# Fitting a helical minibinder to a DUF1033 protein

The target was a DUF1033 family protein from the Carnobacteriaceae. Its binding site combined an aromatic patch, a neighboring pair of lysines, and an acidic edge beside a cysteine-bearing helix.

Target sequence: MYQIFFTEGEYEPWWFFEDWQSLIIKKIDYPDLNDAKIAYREFTQELANQYPYQKEKEPYLAAYWCEEEMVYCESCEDDIQLFHGVMLLKDEKVLE

Starting binder, 83 residues: MSLHERVHRYLIHVLHYMIKYGNPKAKEFFALAKLFKNGEASIDDMDKMLDIISELIEEEKPPYIAADLKDARTMLMMYKAQQ

Backbone model:
Amino acid sequence: MYQIFFTEGEYEPWWFFEDWQSLIIKKIDYPDLNDAKIAYREFTQELANQYPYQKEKEPYLAAYWCEEEMVYCESCEDDIQLFHGVMLLKDEKVLE
Amino acid sequence: MSLHERVHRYLIHVLHYMIKYGNPKAKEFFALAKLFKNGEASIDDMDKMLDIISELIEEEKPPYIAADLKDARTMLMMYKAQQ
């Protein structure tokens, strides 16, 4: 089963810290990989239109942000960047 | 934003990663990043942070994580070179 995960949080989605699922705000399941790839491209294009900054990593990992959206990190004693993430995963694992 | 502010954001991102993984040098890196934020980091302080980031890069990890650590190192090296 392929999934597209949308995340919001203190990290780009590709770090996979032990609590990474807590950042998931939306999940969409796709039985077919090609459908998932098409959907991923459409979702990431939509976010690229909304946010001035982005990073993408192979395979199918993306983060979008703007400078104004920050979150306070108590352990850092500082504000950190809020990221909007999109990932295409297979059974919750990075493809390949 | 200024180069100083941008580099600081990269350093805090690295610090946050170190804290989440329980890296034993997280407290040292925090203190150095604080000096950097306040404009008080010496060349030696920046070199210490570069050494710590390089150690993190040498640890086994997926290529996409290693690339982000390398970006942070590059940003700090660029800043140091302008000093």
């Amino acid at each position: 089963m392929y999934q597209i995960f949308f995340t919001e949080g203190e990290y780009e989605p590709w770090w996979f810290f032990e609590d990474w699922q807590s950042l998931i705000i939306k999940k969409i399941d796709y039985p077919d990989l090609n459908d998932a790839k098409i959907a991923y491209r459409e979702f990431t294009q939509e976010l690229a239109n909304q946010y001035p900054y982005q990073k993408e990593k192979e395979p199918y990992l993306a983060a979008y942000w703007c400078e104004e959206e920050m979150v306070y990190c108590e352990s850092c004693e500082d504000d950190i960047q809020l990221f909007h993430g999109v990932m295409l995963l297979k059974d919750e694992k990075v493809l390949e | 934003m200024s180069l100083h502010e941008r580099v600081h954001r990269y350093l805090i991102h690295v610090l946050h990663y170190m804290i989440k993984y329980g890296n034993p040098k997280a407290k040292e890196f925090f203190a150095l990043a604080k000096l950097f934020k306040n404009g008080e980091a010496s060349i030696d302080d920046m070199d210490k942070m570069l050494d710590i980031i390089s150690e993190l890069i040498e640890e086994e990890k997926p290529p996409y994580i290693a690339a982000d650590l390398k970006d942070a190192r590059t940003m700090l090296m660029m800043y140091k070179a302008q000093q």

All structures and binding effects described here came from a computer model, not from measurements. Each mutant was built on the best design so far, called the working design, and compared with it.

## Helix 1 and its neighbors

The model said that L15H with K20R weakened the interface. In the binder's helix 1, Leu15 had rested against target Cys76, while Lys20 lay against target Phe17 and formed a salt bridge with Asp19. The mutant could not be placed reliably on the target, so neither substitution could be singled out. Both were dropped.

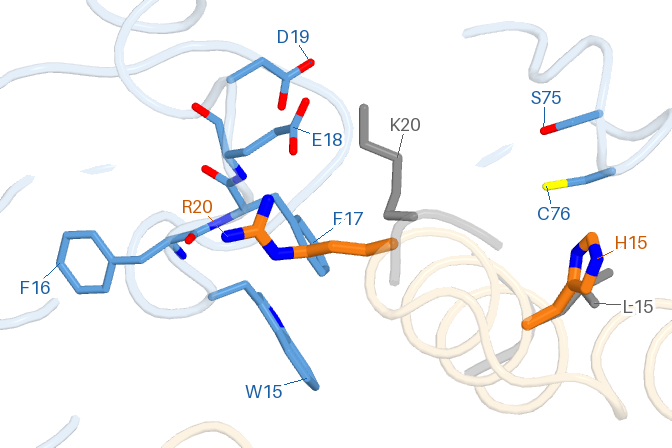
L15H and K20R laid onto the earlier design's pose near target Phe17, Asp19 and Cys76, with old side chains gray, new ones orange and target residues blue. Here and below, any dashes link polar atoms that lie close in one sampled model; the text counts only contacts that most of the models share.

Against the target, the R9Y, H16R and F30Y mutant was predicted to perform worse than the working design, and was set aside. Binder Arg9 had contacted target Met70 and Gln81, and Phe30 had covered target Cys76 and Glu77. Binder His16 had hydrogen-bonded to target Glu10 and Tyr11 in a snug niche. A long arginine might fit poorly there, but no dependable structure emerged to show it.

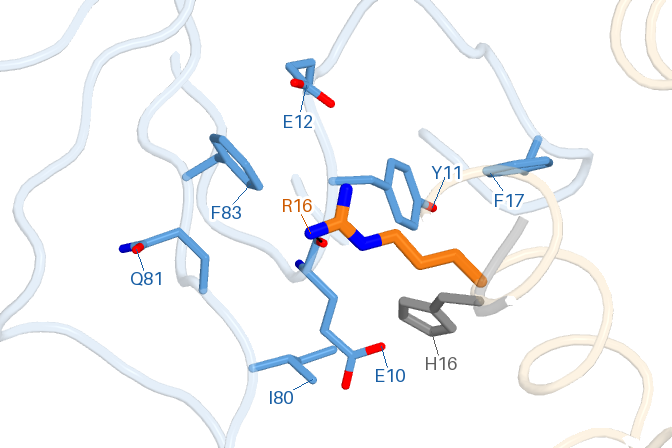
H16R among target Glu10, Tyr11, Glu12 and Ile80.

By the model's reckoning, the H13Q mutant was about as good a binder as the working design. His13, in helix 1, had only grazed target Glu12, Trp15 and Phe83, and glutamine brushed Glu10, Ile80, Gln81 and Phe83 just as lightly. Exchanging one loosely engaged polar group for another apparently mattered little, and histidine stayed.

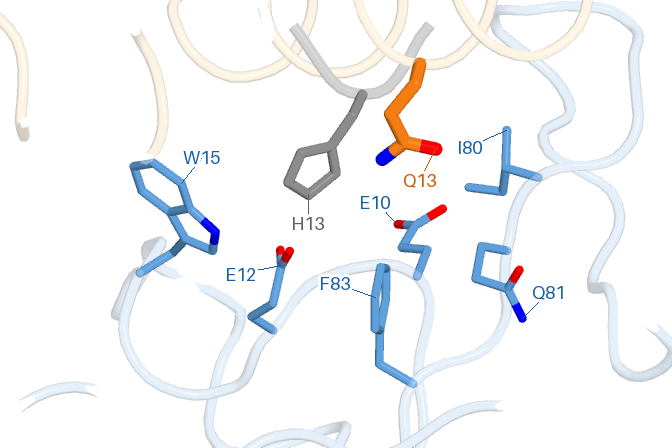
H13Q near target Glu10, Glu12, Trp15 and Phe83.

In this binder, H16N, Y21V and D68Y together reduced predicted binding and were not kept. Besides altering His16, they shortened binder Tyr21, which had touched target Phe17, and replaced Asp68 in helix 4, which had hydrogen-bonded to target Trp14 and paired with Lys55 and Lys57. Losing that negative charge was one plausible cost, though the mutant's placement was too uncertain to tell.

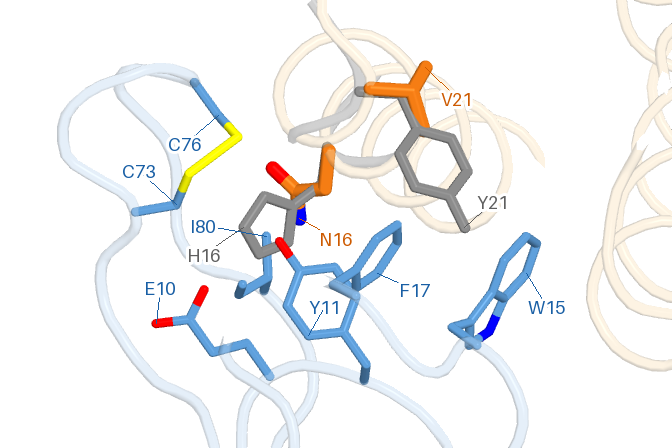
H16N and Y21V laid onto the earlier design's pose, with target Glu10, Tyr11 and Phe17.

## Around the target's cysteine helix

With F30K engineered in, the binder was expected to be a tighter partner. Phe30, in helix 2, had leaned on target Cys76 and Glu77. Lysine preserved both contacts while adding a salt bridge to Glu77 and a hydrogen bond to the backbone of target Ser75. A hydrocarbon stem with a positive tip seemed to suit this acidic edge better than an aromatic ring. F30K entered the working design.

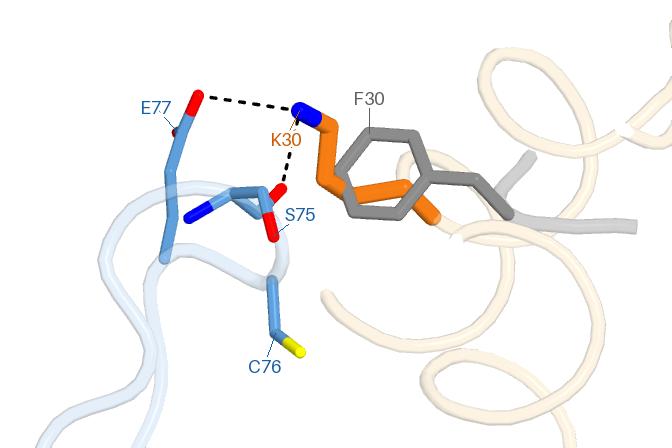
F30K beside target Ser75, Cys76 and Glu77.

Introducing H8N and I19S brought a steep decline in predicted binding. In helix 1, His8 had hydrogen-bonded to target Asp78, and Ile19 had nestled against target Ser75 and Cys76. Serine would offer much less nonpolar surface, but with two changes and no trustworthy bound structure, the cause remained open. Neither was retained.

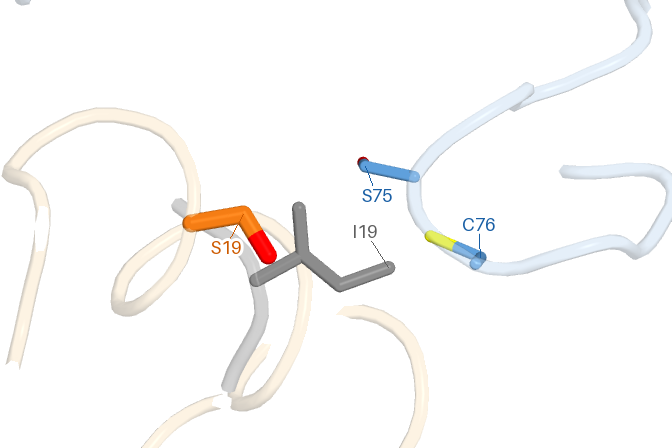
I19S beside target Ser75 and Cys76.

According to the model, L15K greatly weakened the interface. Binder Leu15 had made a nonpolar contact with target Cys76, and the mutant found no convincing way to sit on the target. Despite the acidic residues nearby, lysine may have been costly because its charge would be partly buried, away from water. Leucine stayed.

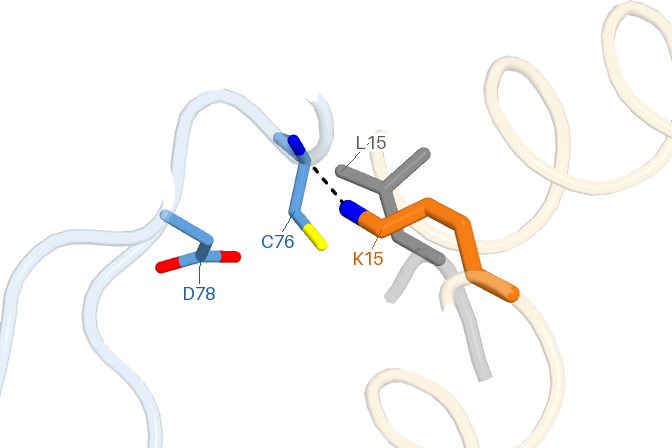
L15K near target Cys76 and Asp78.

The I19M and K20S mutant performed far worse against the target in the calculations and was discarded. It replaced the binder's branched side chain beside target Ser75 and Cys76 with a longer, flexible one, and removed the lysine that had reached target Phe17 and Asp19. Either change could have hurt, and the model offered no reliable complex to separate them.

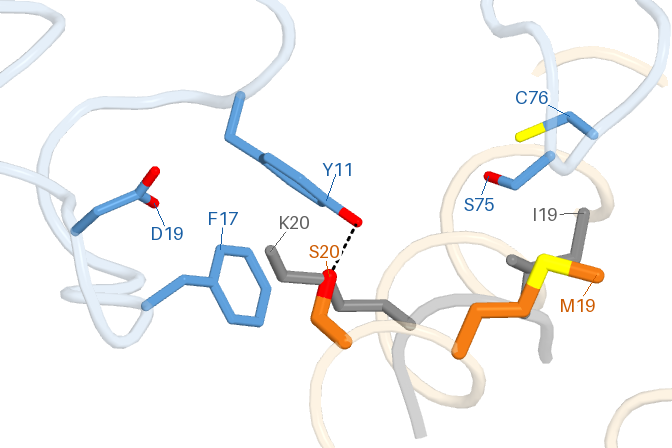
I19M and K20S with target Phe17, Asp19, Ser75 and Cys76.

## The aromatic patch and its surroundings

As the model reckoned it, the P62N and A67D mutant was a much stronger binder than the working design. Neither Pro62, in a binder loop, nor Ala67, in helix 4, had held a steady contact with the target. Asn62 now hydrogen-bonded to the backbone of target Trp14 and Trp15, whereas Asp67 merely skimmed target Lys57.

Nearby, binder Tyr64 gained a hydrogen bond to the backbone of target Glu58, and binder Asp71 a salt bridge with target Lys55. Asparagine's amide can donate and accept hydrogen bonds, unlike proline's ring, which offered a likely explanation, although the gain belonged to the pair. Both substitutions were carried forward.

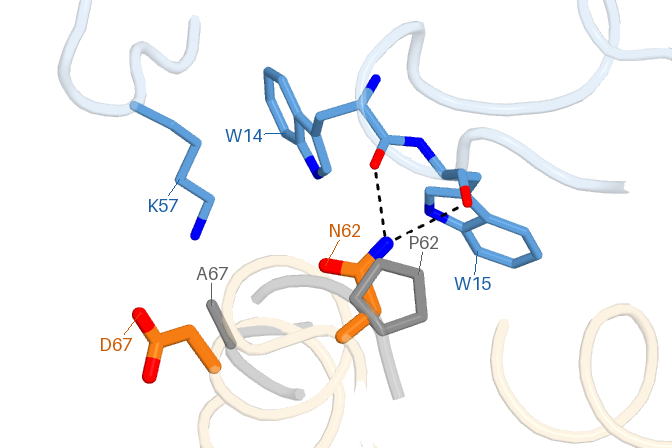
P62N and A67D near target Trp14, Trp15 and Lys57, with the old binder laid onto the new pose.

In this binder, M1S, Y17M and Y21V boosted modelled binding. Ser1 kept only a trace of Met1's contact with target Glu67. Both helix 1 tyrosines had been lying against target Trp15; Met17 remained there, while Val21 met target Phe17. Binder Arg9 also left target Met70 for Asp78 and the Asp79 backbone, and binder His13 settled against target Tyr11. Smaller nonpolar side chains may have let the helix seat better. All three joined the working design.

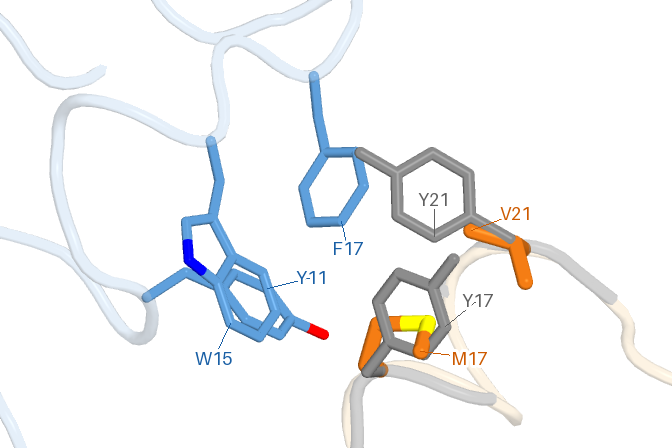
Y17M and Y21V with target Tyr11, Trp15 and Phe17.

Engineering in R9A left the binder an essentially unchanged partner in the prediction. Alanine gave up Arg9's salt bridge to target Asp78 and its hydrogen bond to the Asp79 backbone, while binder Ser1 picked up a hydrogen bond to target Glu67. The arginine's links seemed dispensable or easily offset, but with nothing gained, Arg9 remained.

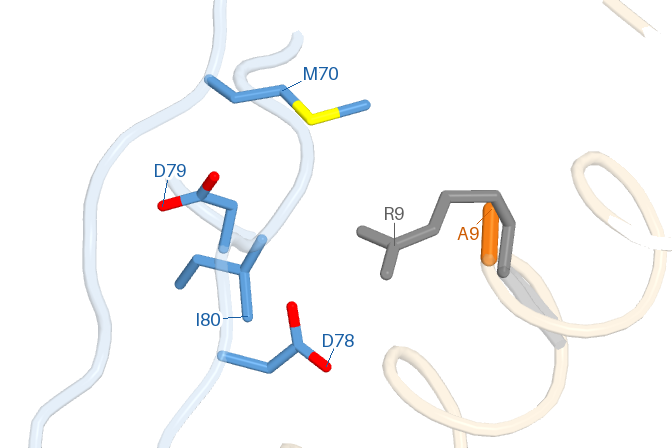
R9A near target Met70, Asp78 and Asp79.

Introducing R9Y, N62F and D68A gave a large drop in computed binding, and the mutant was rejected. Tyr9 traded arginine's polar links for contact with target Gln81. Phe62 lost the bonds to the target's tryptophan backbone, and Ala68 lost both the hydrogen bonds to target Trp14 and Trp15 and the salt bridges to Lys55 and Lys57. Binder His16 and Tyr64 also shed contacts. Dismantling the polar network around the tryptophans was the likeliest cause.

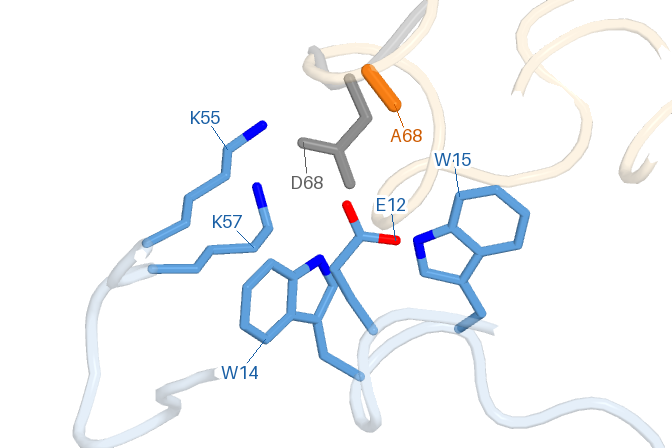
D68A among target Trp14, Trp15, Lys55 and Lys57.

The model said that M17Y, K20I and N23H left the interface about as strong as before. Binder Tyr17 reached target Phe17 as well as Trp15. Ile20 kept lysine's contacts with target Tyr11 and Phe17 but lost the Asp19 salt bridge, and binder loop position 23 stayed out of steady contact. Binder His16 exchanged its hydrogen bonds for one to the target's Glu10 backbone. Added packing may have balanced the polar losses, and the working design stood.

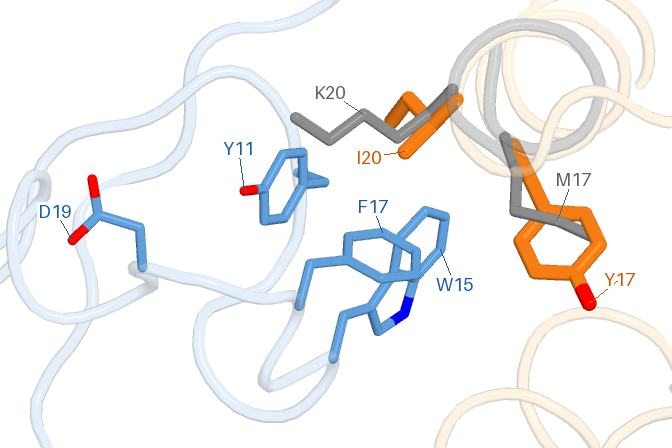
M17Y and K20I with target Tyr11, Trp15, Phe17 and Asp19.

Against the target, the N62M mutant was predicted to fare far worse than the working design. Methionine touched target Phe16 but could not reproduce the hydrogen bonds to the Trp14 and Trp15 backbone, and binder Arg9 and His13 lost contacts too. Because this substitution came alone, it pointed to the value of the amide at this position. Asn62 was kept.

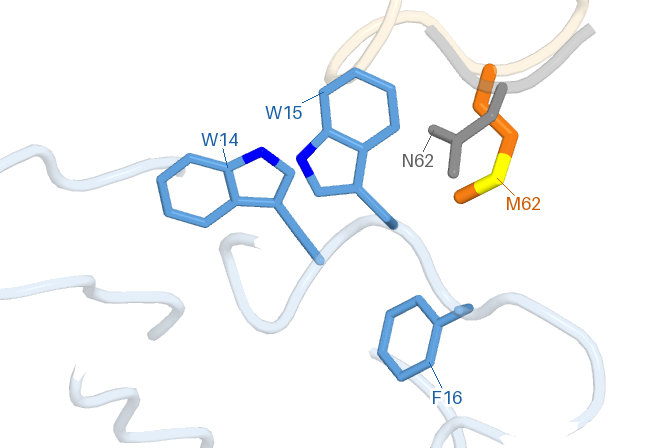
N62M beside target Trp14, Trp15 and Phe16.

## The acidic edge

By the model's estimate, the K34R mutant bound about as well as the working design. From helix 2, arginine maintained Lys34's salt bridge with target Glu77, though not its close packing. Either positive side chain appeared to serve, and lysine stayed.

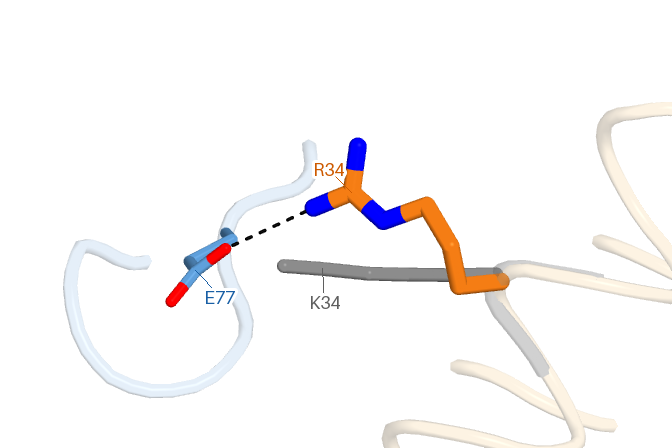
K34R opposite target Glu77.

In this binder, H8Y did not appreciably alter predicted binding. Tyrosine preserved His8's hydrogen bond to target Asp78 and also lay against that residue. Extra contact between a ring and a small charged side chain probably offered little, and the substitution was not adopted.

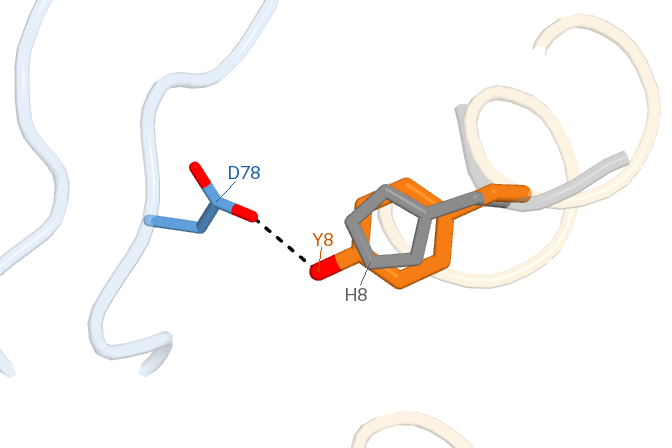
H8Y opposite target Asp78.

Introducing H8L and L15A produced no real shift in computed binding, so neither was taken up. Leu8 lost the hydrogen bond to target Asp78, and Ala15 no longer reached target Cys76. Both contacts seemed expendable here, suggesting that the earlier trouble at binder position 15 came more from adding a large polar group than from removing leucine.

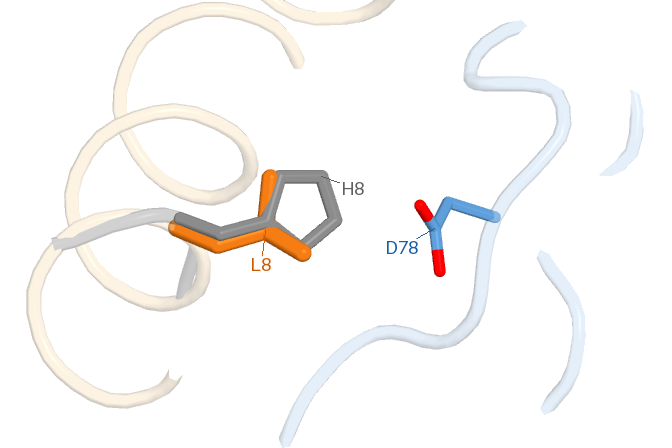
H8L near target Asp78.

## What this target wants from a binder

The best design overall carried M1S, Y17M, Y21V, F30K, P62N and A67D. It had a confidently modelled interface and was predicted to bind far better than the start.

Final sequence: SSLHERVHRYLIHVLHMMIKVGNPKAKEFKALAKLFKNGEASIDDMDKMLDIISELIEEEKNPYIADDLKDARTMLMMYKAQQ

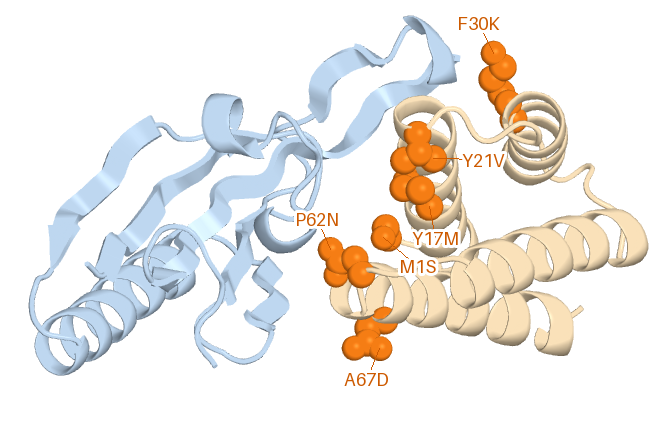
The whole final complex, with the target pale blue, the binder pale orange and side chains that differ from the start as orange spheres.

The predictions favored polar anchors around the target's tryptophans. The clearest was asparagine at binder position 62, bonding to the backbone of target Trp14 and Trp15. Binder Asp68 linked those tryptophans to target Lys55 and Lys57, and binder His16 held target Glu10 and Tyr11, although these two were only ever replaced alongside other residues. Nonpolar side chains at binder positions 17, 21 and 65, together with Tyr64, covered the aromatic patch.

Along the acidic edge, the model preferred lysine to phenylalanine at binder position 30 and accepted lysine or arginine at 34, both facing target Glu77. Beside target Cys76, it favored keeping binder position 15 nonpolar and, less certainly, 19 as isoleucine. Binder positions 8, 9 and 13 tolerated some change. The predictions argued against lysine at 15, hydrophobic replacements at 62, and combinations that removed the binder's His16, Ile19 or Asp68.